An acidic, greasy face: an antibody against a HicB antitoxin

The target was a HicB family antitoxin from Legionellaceae, the half of a toxin-antitoxin pair that holds its toxin in check. The chemical problem was a mixed surface. One part was acidic, with D32, D33, E36 and E43. Another was greasy, with A44, I47, I48 and I51 on helices and F15 in a loop. Between them lay polar Q30 and N40. A binder had to answer charge with charge and grease with grease, without putting either in the wrong place.

Target: MNPMKLTAVIEQDEFGFSAYIEQISGINTQGDDLNEVRDNLKEALSIIADIKGIHDYKITKEVIIDKSSSIHQTSRES

The binder was an antibody Fv, numbered sequentially along each chain.

Starting antibody: VH: EVQLVESGGGLVQPGGSLRLSCAASGYIFLLYNINWVRQAPGKGLEWVGRIHLSKGTTQYSGKFKGRFTISADTSKNTAYLQMNSLRAEDTAVYYCARGPMMGGGEFDVWGQGTLVTVSS VL: DIQMTQSPSSLSASVGDRVTITCRSSQSILRNGINNKLEWYQQKPGKAPKLLIYKAPILQSGVPSRFSGSGSGTDFTLTISSLQPEDFATYYCFQSLKTPLTFGQGTKVEIK

Computed backbone of the complex, before any changes:
Amino acid sequence: MNPMKLTAVIEQDEFGFSAYIEQISGINTQGDDLNEVRDNLKEALSIIADIKGIHDYKITKEVIIDKSSSIHQTSRES
Amino acid sequence: EVQLVESGGGLVQPGGSLRLSCAASGYIFLLYNINWVRQAPGKGLEWVGRIHLSKGTTQYSGKFKGRFTISADTSKNTAYLQMNSLRAEDTAVYYCARGPMMGGGEFDVWGQGTLVTVSS
Amino acid sequence: DIQMTQSPSSLSASVGDRVTITCRSSQSILRNGINNKLEWYQQKPGKAPKLLIYKAPILQSGVPSRFSGSGSGTDFTLTISSLQPEDFATYYCFQSLKTPLTFGQGTKVEIK
């Protein structure tokens, strides 16, 4: 069985970072730097995944959207 | 819809103990932290401490010298404040408030408060 | 510990006045050069506090636009552009950068 492939979407503005998982609703986190929002997202994902009975998943893509002065999107696959 | 409700306040003698409850509803409990904030009569707000519900870790103002303990029962969506060795200066309204997971502040939902009176 | 000092401790103003409350922290509460960990709370008599503003200037959802926040580092301001009768309350600044988290002593706004 292949794990459910998830995309982390991280948005940056002048006040920090927010993040959600594209494929799973109800996961919305914030952080003051990139590492913090990634850690918070992973923790929220583990909580929501357990509640929804999703036990075989992996974040395989990360999209970063910079909303502070211009739109620059970066993607990282793992 | 999102609600926090404190209970367990009352009159207690100096040196006594009391446990306050903070019942949460309308949201996913583990996705937020719970903070306790108190207000003595006619005085300002004072942060007591918080619990990170997912990790079970706690932080406190040092003012209470280990007399207060924050805990939670996640199966009941309820946080607790255990207060021991109570003193007259602990007389206050005690509020619980939620904040974003792993964050400080940003207390967007508060309970109504519960009054604790420490008096002989 | 980070001390939060508000000024004034109280004020009286008329409906329609512009009201300014200041808050000074004993050390910078700007995190990572980006976010001031400063909030403003409104508390009406007999009620729980209500979050008005966070990260210094960001208005909480549902808060009237006559409220605004400004400042950075150690010096912060809450402004009510046109005071309304329902704005009678005590206002607290709050730092959320370092534990113990701390409130200012409060500013009581009376409408006359």

In the starting model, heavy I28, L30 and L31 covered the isoleucines, while heavy M101 and M102 lay against N40. Light R31 and K37 paired with the acids, and light P57 and I58 sat on F15. Every structure and every binding outcome here was computed; nobody made or tested these antibodies. Each round changed the parent, meaning the best design so far.

Round 1 took light P57L. P57, in CDR-L2, rested against target F15. Next to the parent, the P57L variant was predicted to bind the target about equally well, so the parent stayed. L57 still covered F15, and one nonpolar side chain had probably just stood in for another.

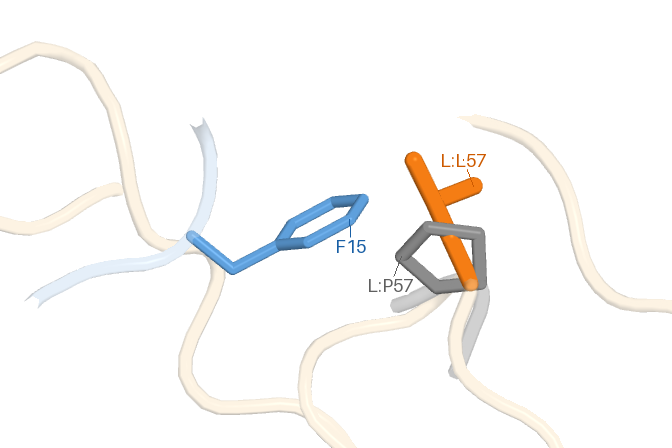
Light P57L, with the old side chain in gray, the new one in orange and target F15 in blue. Dashes in these pictures mark polar contacts in a single prediction; the text counts only contacts that most of the models share.

Round 2 paired heavy K55H with light K37R. Heavy K55 only grazed target E43; light K37, in CDR-L1, formed a salt bridge with D32. Here's my read on K55H plus K37R: probably a loss in affinity, by the model's ranking. The parent stayed. H55 still grazed E43, but R37 made only slight contact with D32. Keeping the positive charge did not keep the salt bridge, though the pair can't be split into separate effects.

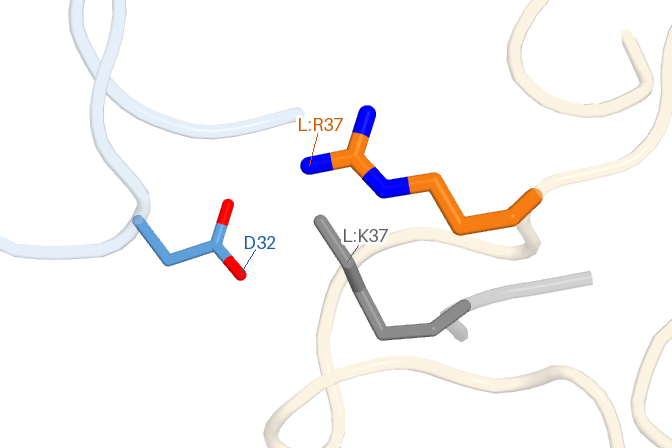
Light K37R beside target D32.

Round 3 was heavy L30G. L30, in CDR-H1, lay against target I47. Predicted engagement of the target by the L30G variant waned, and the parent stayed. G30 hardly reached I47, and the likely reason is lost hydrophobic surface, since glycine has no side chain.

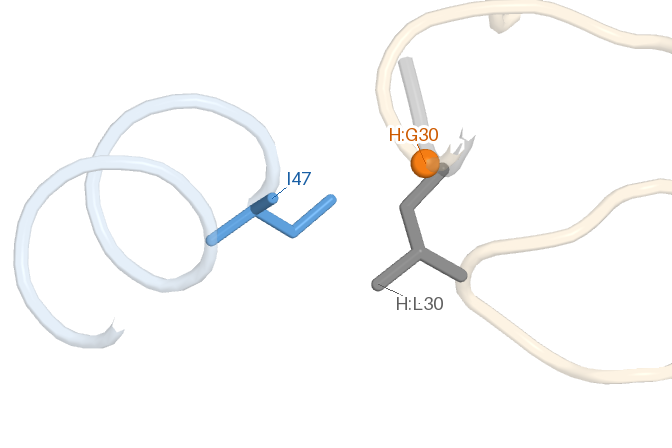
Heavy L30G beside target I47.

Round 4 was heavy M102G. M102, in CDR-H3, leaned on target N40. Relative to the parent, M102G was predicted to make the interaction with the target stronger, and it became the new parent. G102 itself touched Q30 and N40 only lightly, but heavy E106 and light K55 now hydrogen-bonded to Q30. Removing a bulky nonpolar side chain from a polar spot may have let those neighbors in.

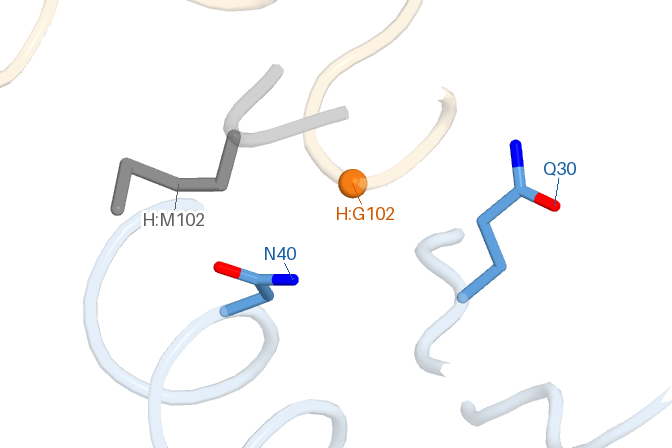
Heavy M102G, with the old binder laid onto the new pose, beside target Q30 and N40.

Round 5 combined heavy E106N with light P57W. E106 hydrogen-bonded to target Q30, and P57 covered F15. For E106N plus P57W, predicted binding to the target was much lower, so the parent stayed. N106 lost its hold on Q30, as did light K55; W57 still covered F15, but light I34 no longer did. Asparagine's shorter side chain may have cost the Q30 contact, but the tryptophan can't be cleared of blame.

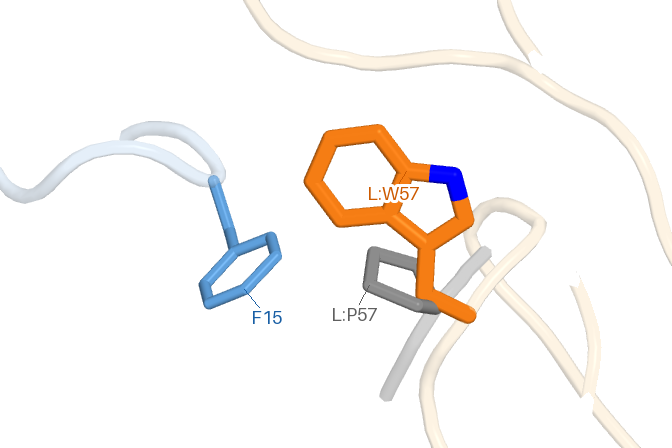
Light P57W beside target F15.

Round 6 combined heavy P100E with light R31G. P100 brushed target Q30, while R31 formed salt bridges with D32 and E36. Next to the parent, the double variant was predicted to bind the target worse, and the parent stayed. E100 still only brushed Q30, and G31 made no lasting contact. Losing a positive charge among acids probably hurt, though P100E may have contributed.

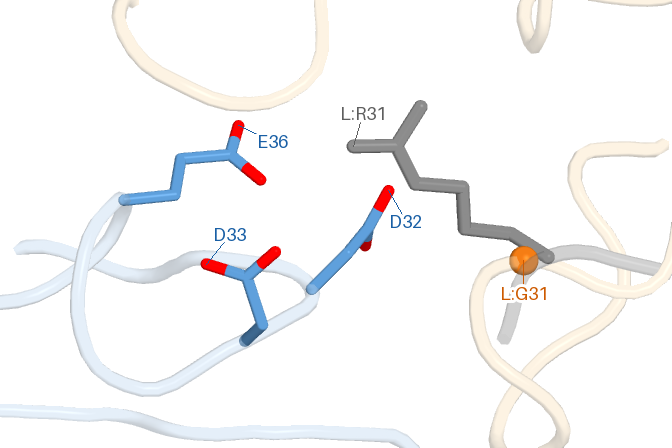
Light R31G beside target D32, D33 and E36.

Round 7 returned to heavy L30, this time as L30Y. The leucine was still seated against target I47. Here's my read on L30Y: probably a large loss in affinity, as modelled. The parent stayed. The model could not place the variant reliably, so its contacts can't be read. Tyrosine is bulkier and more polar than leucine, which may not suit this spot.

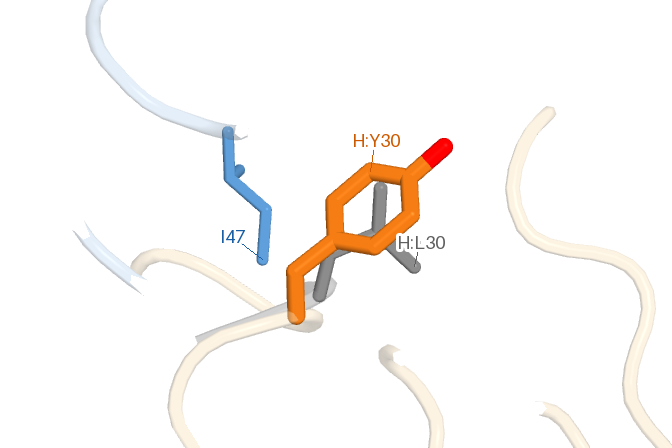
Heavy L30Y beside target I47.

Round 8 was heavy S54L. S54, a small polar residue in CDR-H2, sat against target E43. Predicted engagement of the target by the S54L variant waned sharply, and the parent stayed. No trustworthy placement came out of the model. A larger, nonpolar side chain was probably a poor neighbor for a charged glutamate.

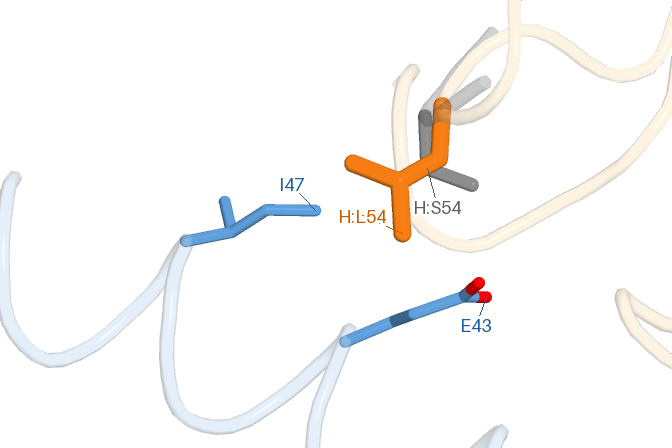
Heavy S54L beside target E43 and I47.

Round 9 kept S54L and added heavy I28R. In the parent, I28 covered target I51 and S54 met E43. Relative to the parent, I28R plus S54L was predicted to make the interaction with the target much weaker, so the parent stayed. Again the pose was too uncertain to read. Arginine's charge looks ill-suited to a greasy isoleucine, but S54L had already failed alone in the predictions, so I28R can't be judged separately.

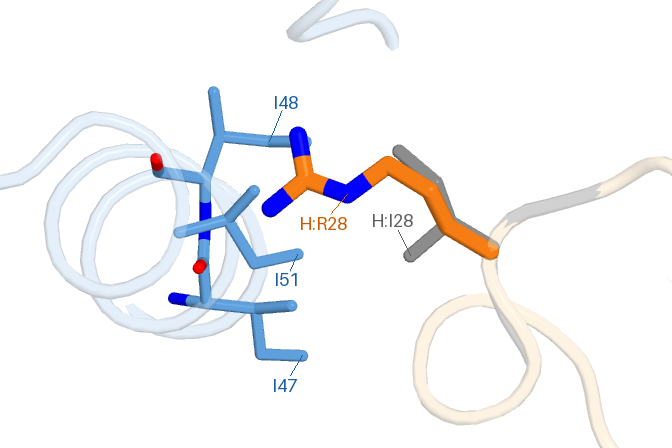
Heavy I28R, with the variant laid onto the earlier design's pose, beside target I47, I48 and I51.

Round 10 was heavy S54E, which put an acid where the serine had met target E43. For S54E, predicted binding to the target was much lower, and the parent stayed. The model gave no dependable pose. Repulsion between two negative charges is the likely reason.

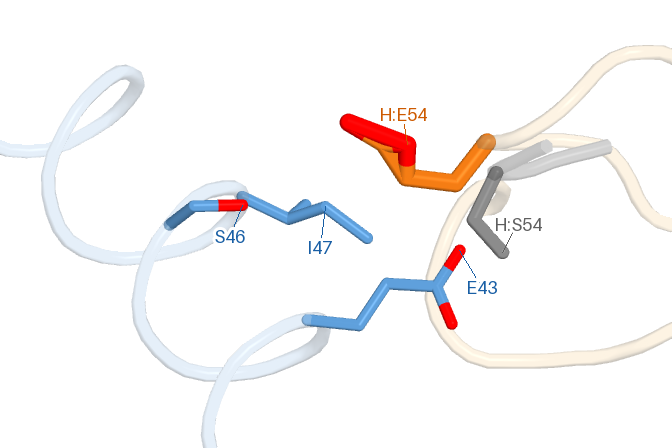
Heavy S54E beside target E43, S46 and I47.

Round 11 was heavy G102R. G102 made only light contact with target Q30 and N40. Next to the parent, the G102R variant was predicted to bind the target much worse, and the parent stayed. Yet R102 hydrogen-bonded to N40 and formed a salt bridge with E43, while heavy E106 lost its bond to Q30. The contacts don't explain so large a drop; new contacts are no guarantee of better binding.

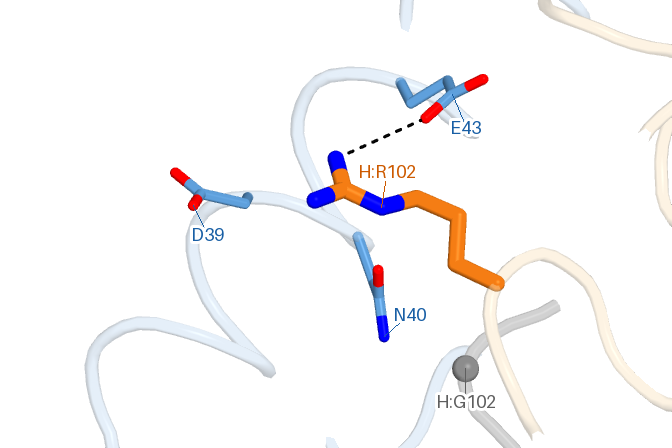
Heavy G102R, with the old binder laid onto the new pose, beside target D39, N40 and E43.

Round 12 was light K37N. K37 held its salt bridge with target D32. Here's my read on K37N: probably a large loss in affinity, going by the prediction. The parent stayed. The variant's pose was unreliable, but asparagine is neutral and can't form that salt bridge, which probably mattered.

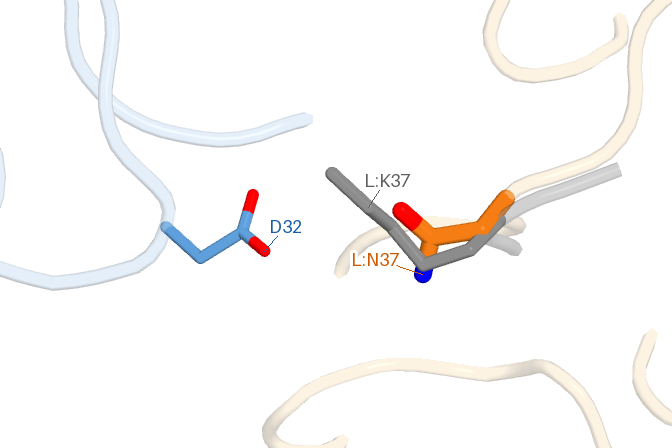
Light K37N beside target D32.

Round 13 was heavy E106Q. E106 hydrogen-bonded to target Q30. Predicted engagement of the target by the E106Q variant intensified, and it became the new parent, keeping G102. Oddly, Q106 only skimmed Q30, and light K55 lost its bond there too. The contacts don't account for the gain. Removing a negative charge near an acidic surface may have helped.

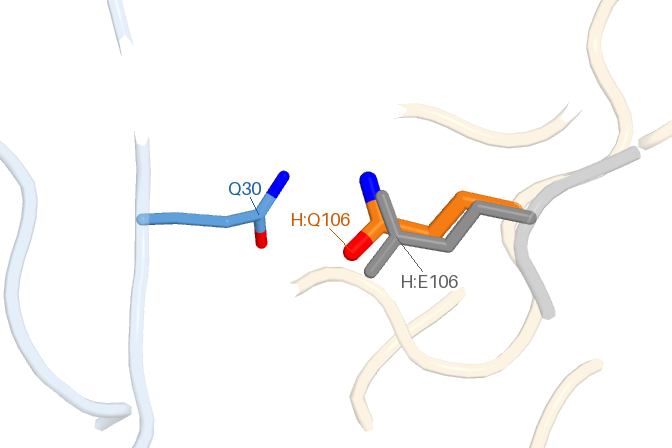
Heavy E106Q beside target Q30.

Round 14 combined heavy H52K with heavy G102D. H52 had no lasting target contact, and G102 lightly touched Q30, E36 and N40. Relative to the parent, H52K plus G102D was predicted to make the interaction with the target neither stronger nor weaker, so the parent stayed. K52 remained out of contact. D102 hydrogen-bonded to Q30, side chain and backbone, and lay against T29 and N40. Why that brought no net gain is unclear.

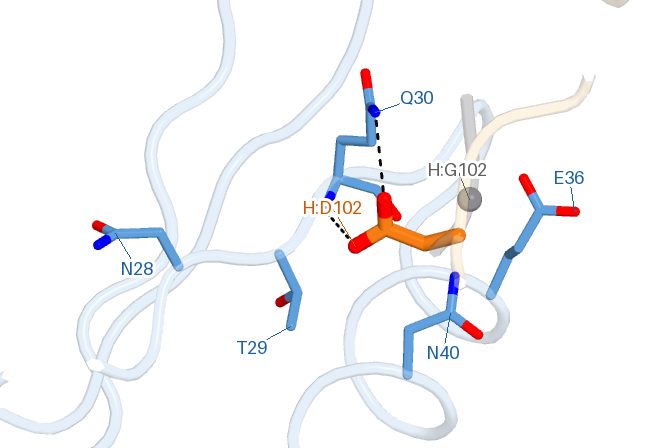
Heavy G102D beside target N28, T29, Q30, E36 and N40.

Round 15 combined heavy G102D with light N32K. G102 was as before, and N32 hydrogen-bonded to the backbone of target D32. For G102D plus N32K, predicted binding to the target was higher, and both mutations were carried into a new parent. D102 made the same contacts with T29, Q30 and N40, while K32 formed salt bridges with D33 and E36. Added positive charge among acids probably helped, but N32K was never tried alone.

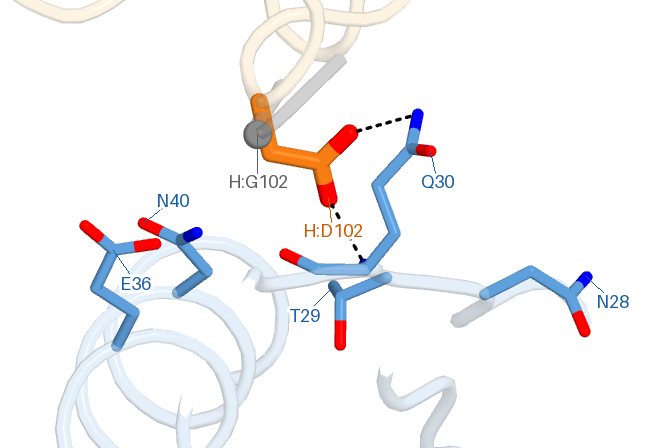
Heavy G102D beside target N28, T29, Q30, E36 and N40.

That last parent was the overall best, predicted to bind far better than the start. It carried heavy M102D, reached by way of glycine, with heavy E106Q and light N32K.

Final antibody: VH: EVQLVESGGGLVQPGGSLRLSCAASGYIFLLYNINWVRQAPGKGLEWVGRIHLSKGTTQYSGKFKGRFTISADTSKNTAYLQMNSLRAEDTAVYYCARGPMDGGGQFDVWGQGTLVTVSS VL: DIQMTQSPSSLSASVGDRVTITCRSSQSILRKGINNKLEWYQQKPGKAPKLLIYKAPILQSGVPSRFSGSGSGTDFTLTISSLQPEDFATYYCFQSLKTPLTFGQGTKVEIK

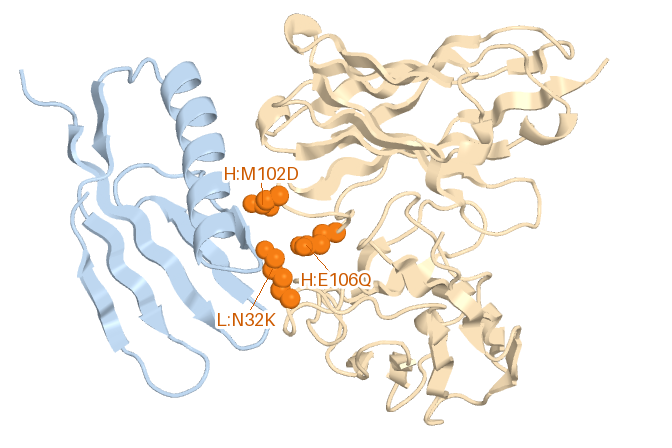
The whole final complex, target pale blue and binder pale orange, with side chains that differ from the start shown as orange spheres.

What did this target want? The predictions favored positive charge on the light chain facing D32, D33 and E36. Lysine at 37 looked best, and N37 did badly. R31 and K32 fit the same picture, although each was tested only alongside another mutation. Heavy 30 wanted a medium-sized greasy side chain against I47; glycine and tyrosine both lost. Heavy 54, beside E43, wanted to stay small and polar, avoiding both bulk and negative charge. Heavy 102 did better with glycine than methionine and poorly with arginine; aspartate worked in the best design, though its own share is unsettled. Heavy 106 favored glutamine over glutamate, for reasons the contacts leave open. Light 57 needed only to cover F15, where proline and leucine served equally; tryptophan remains doubtful.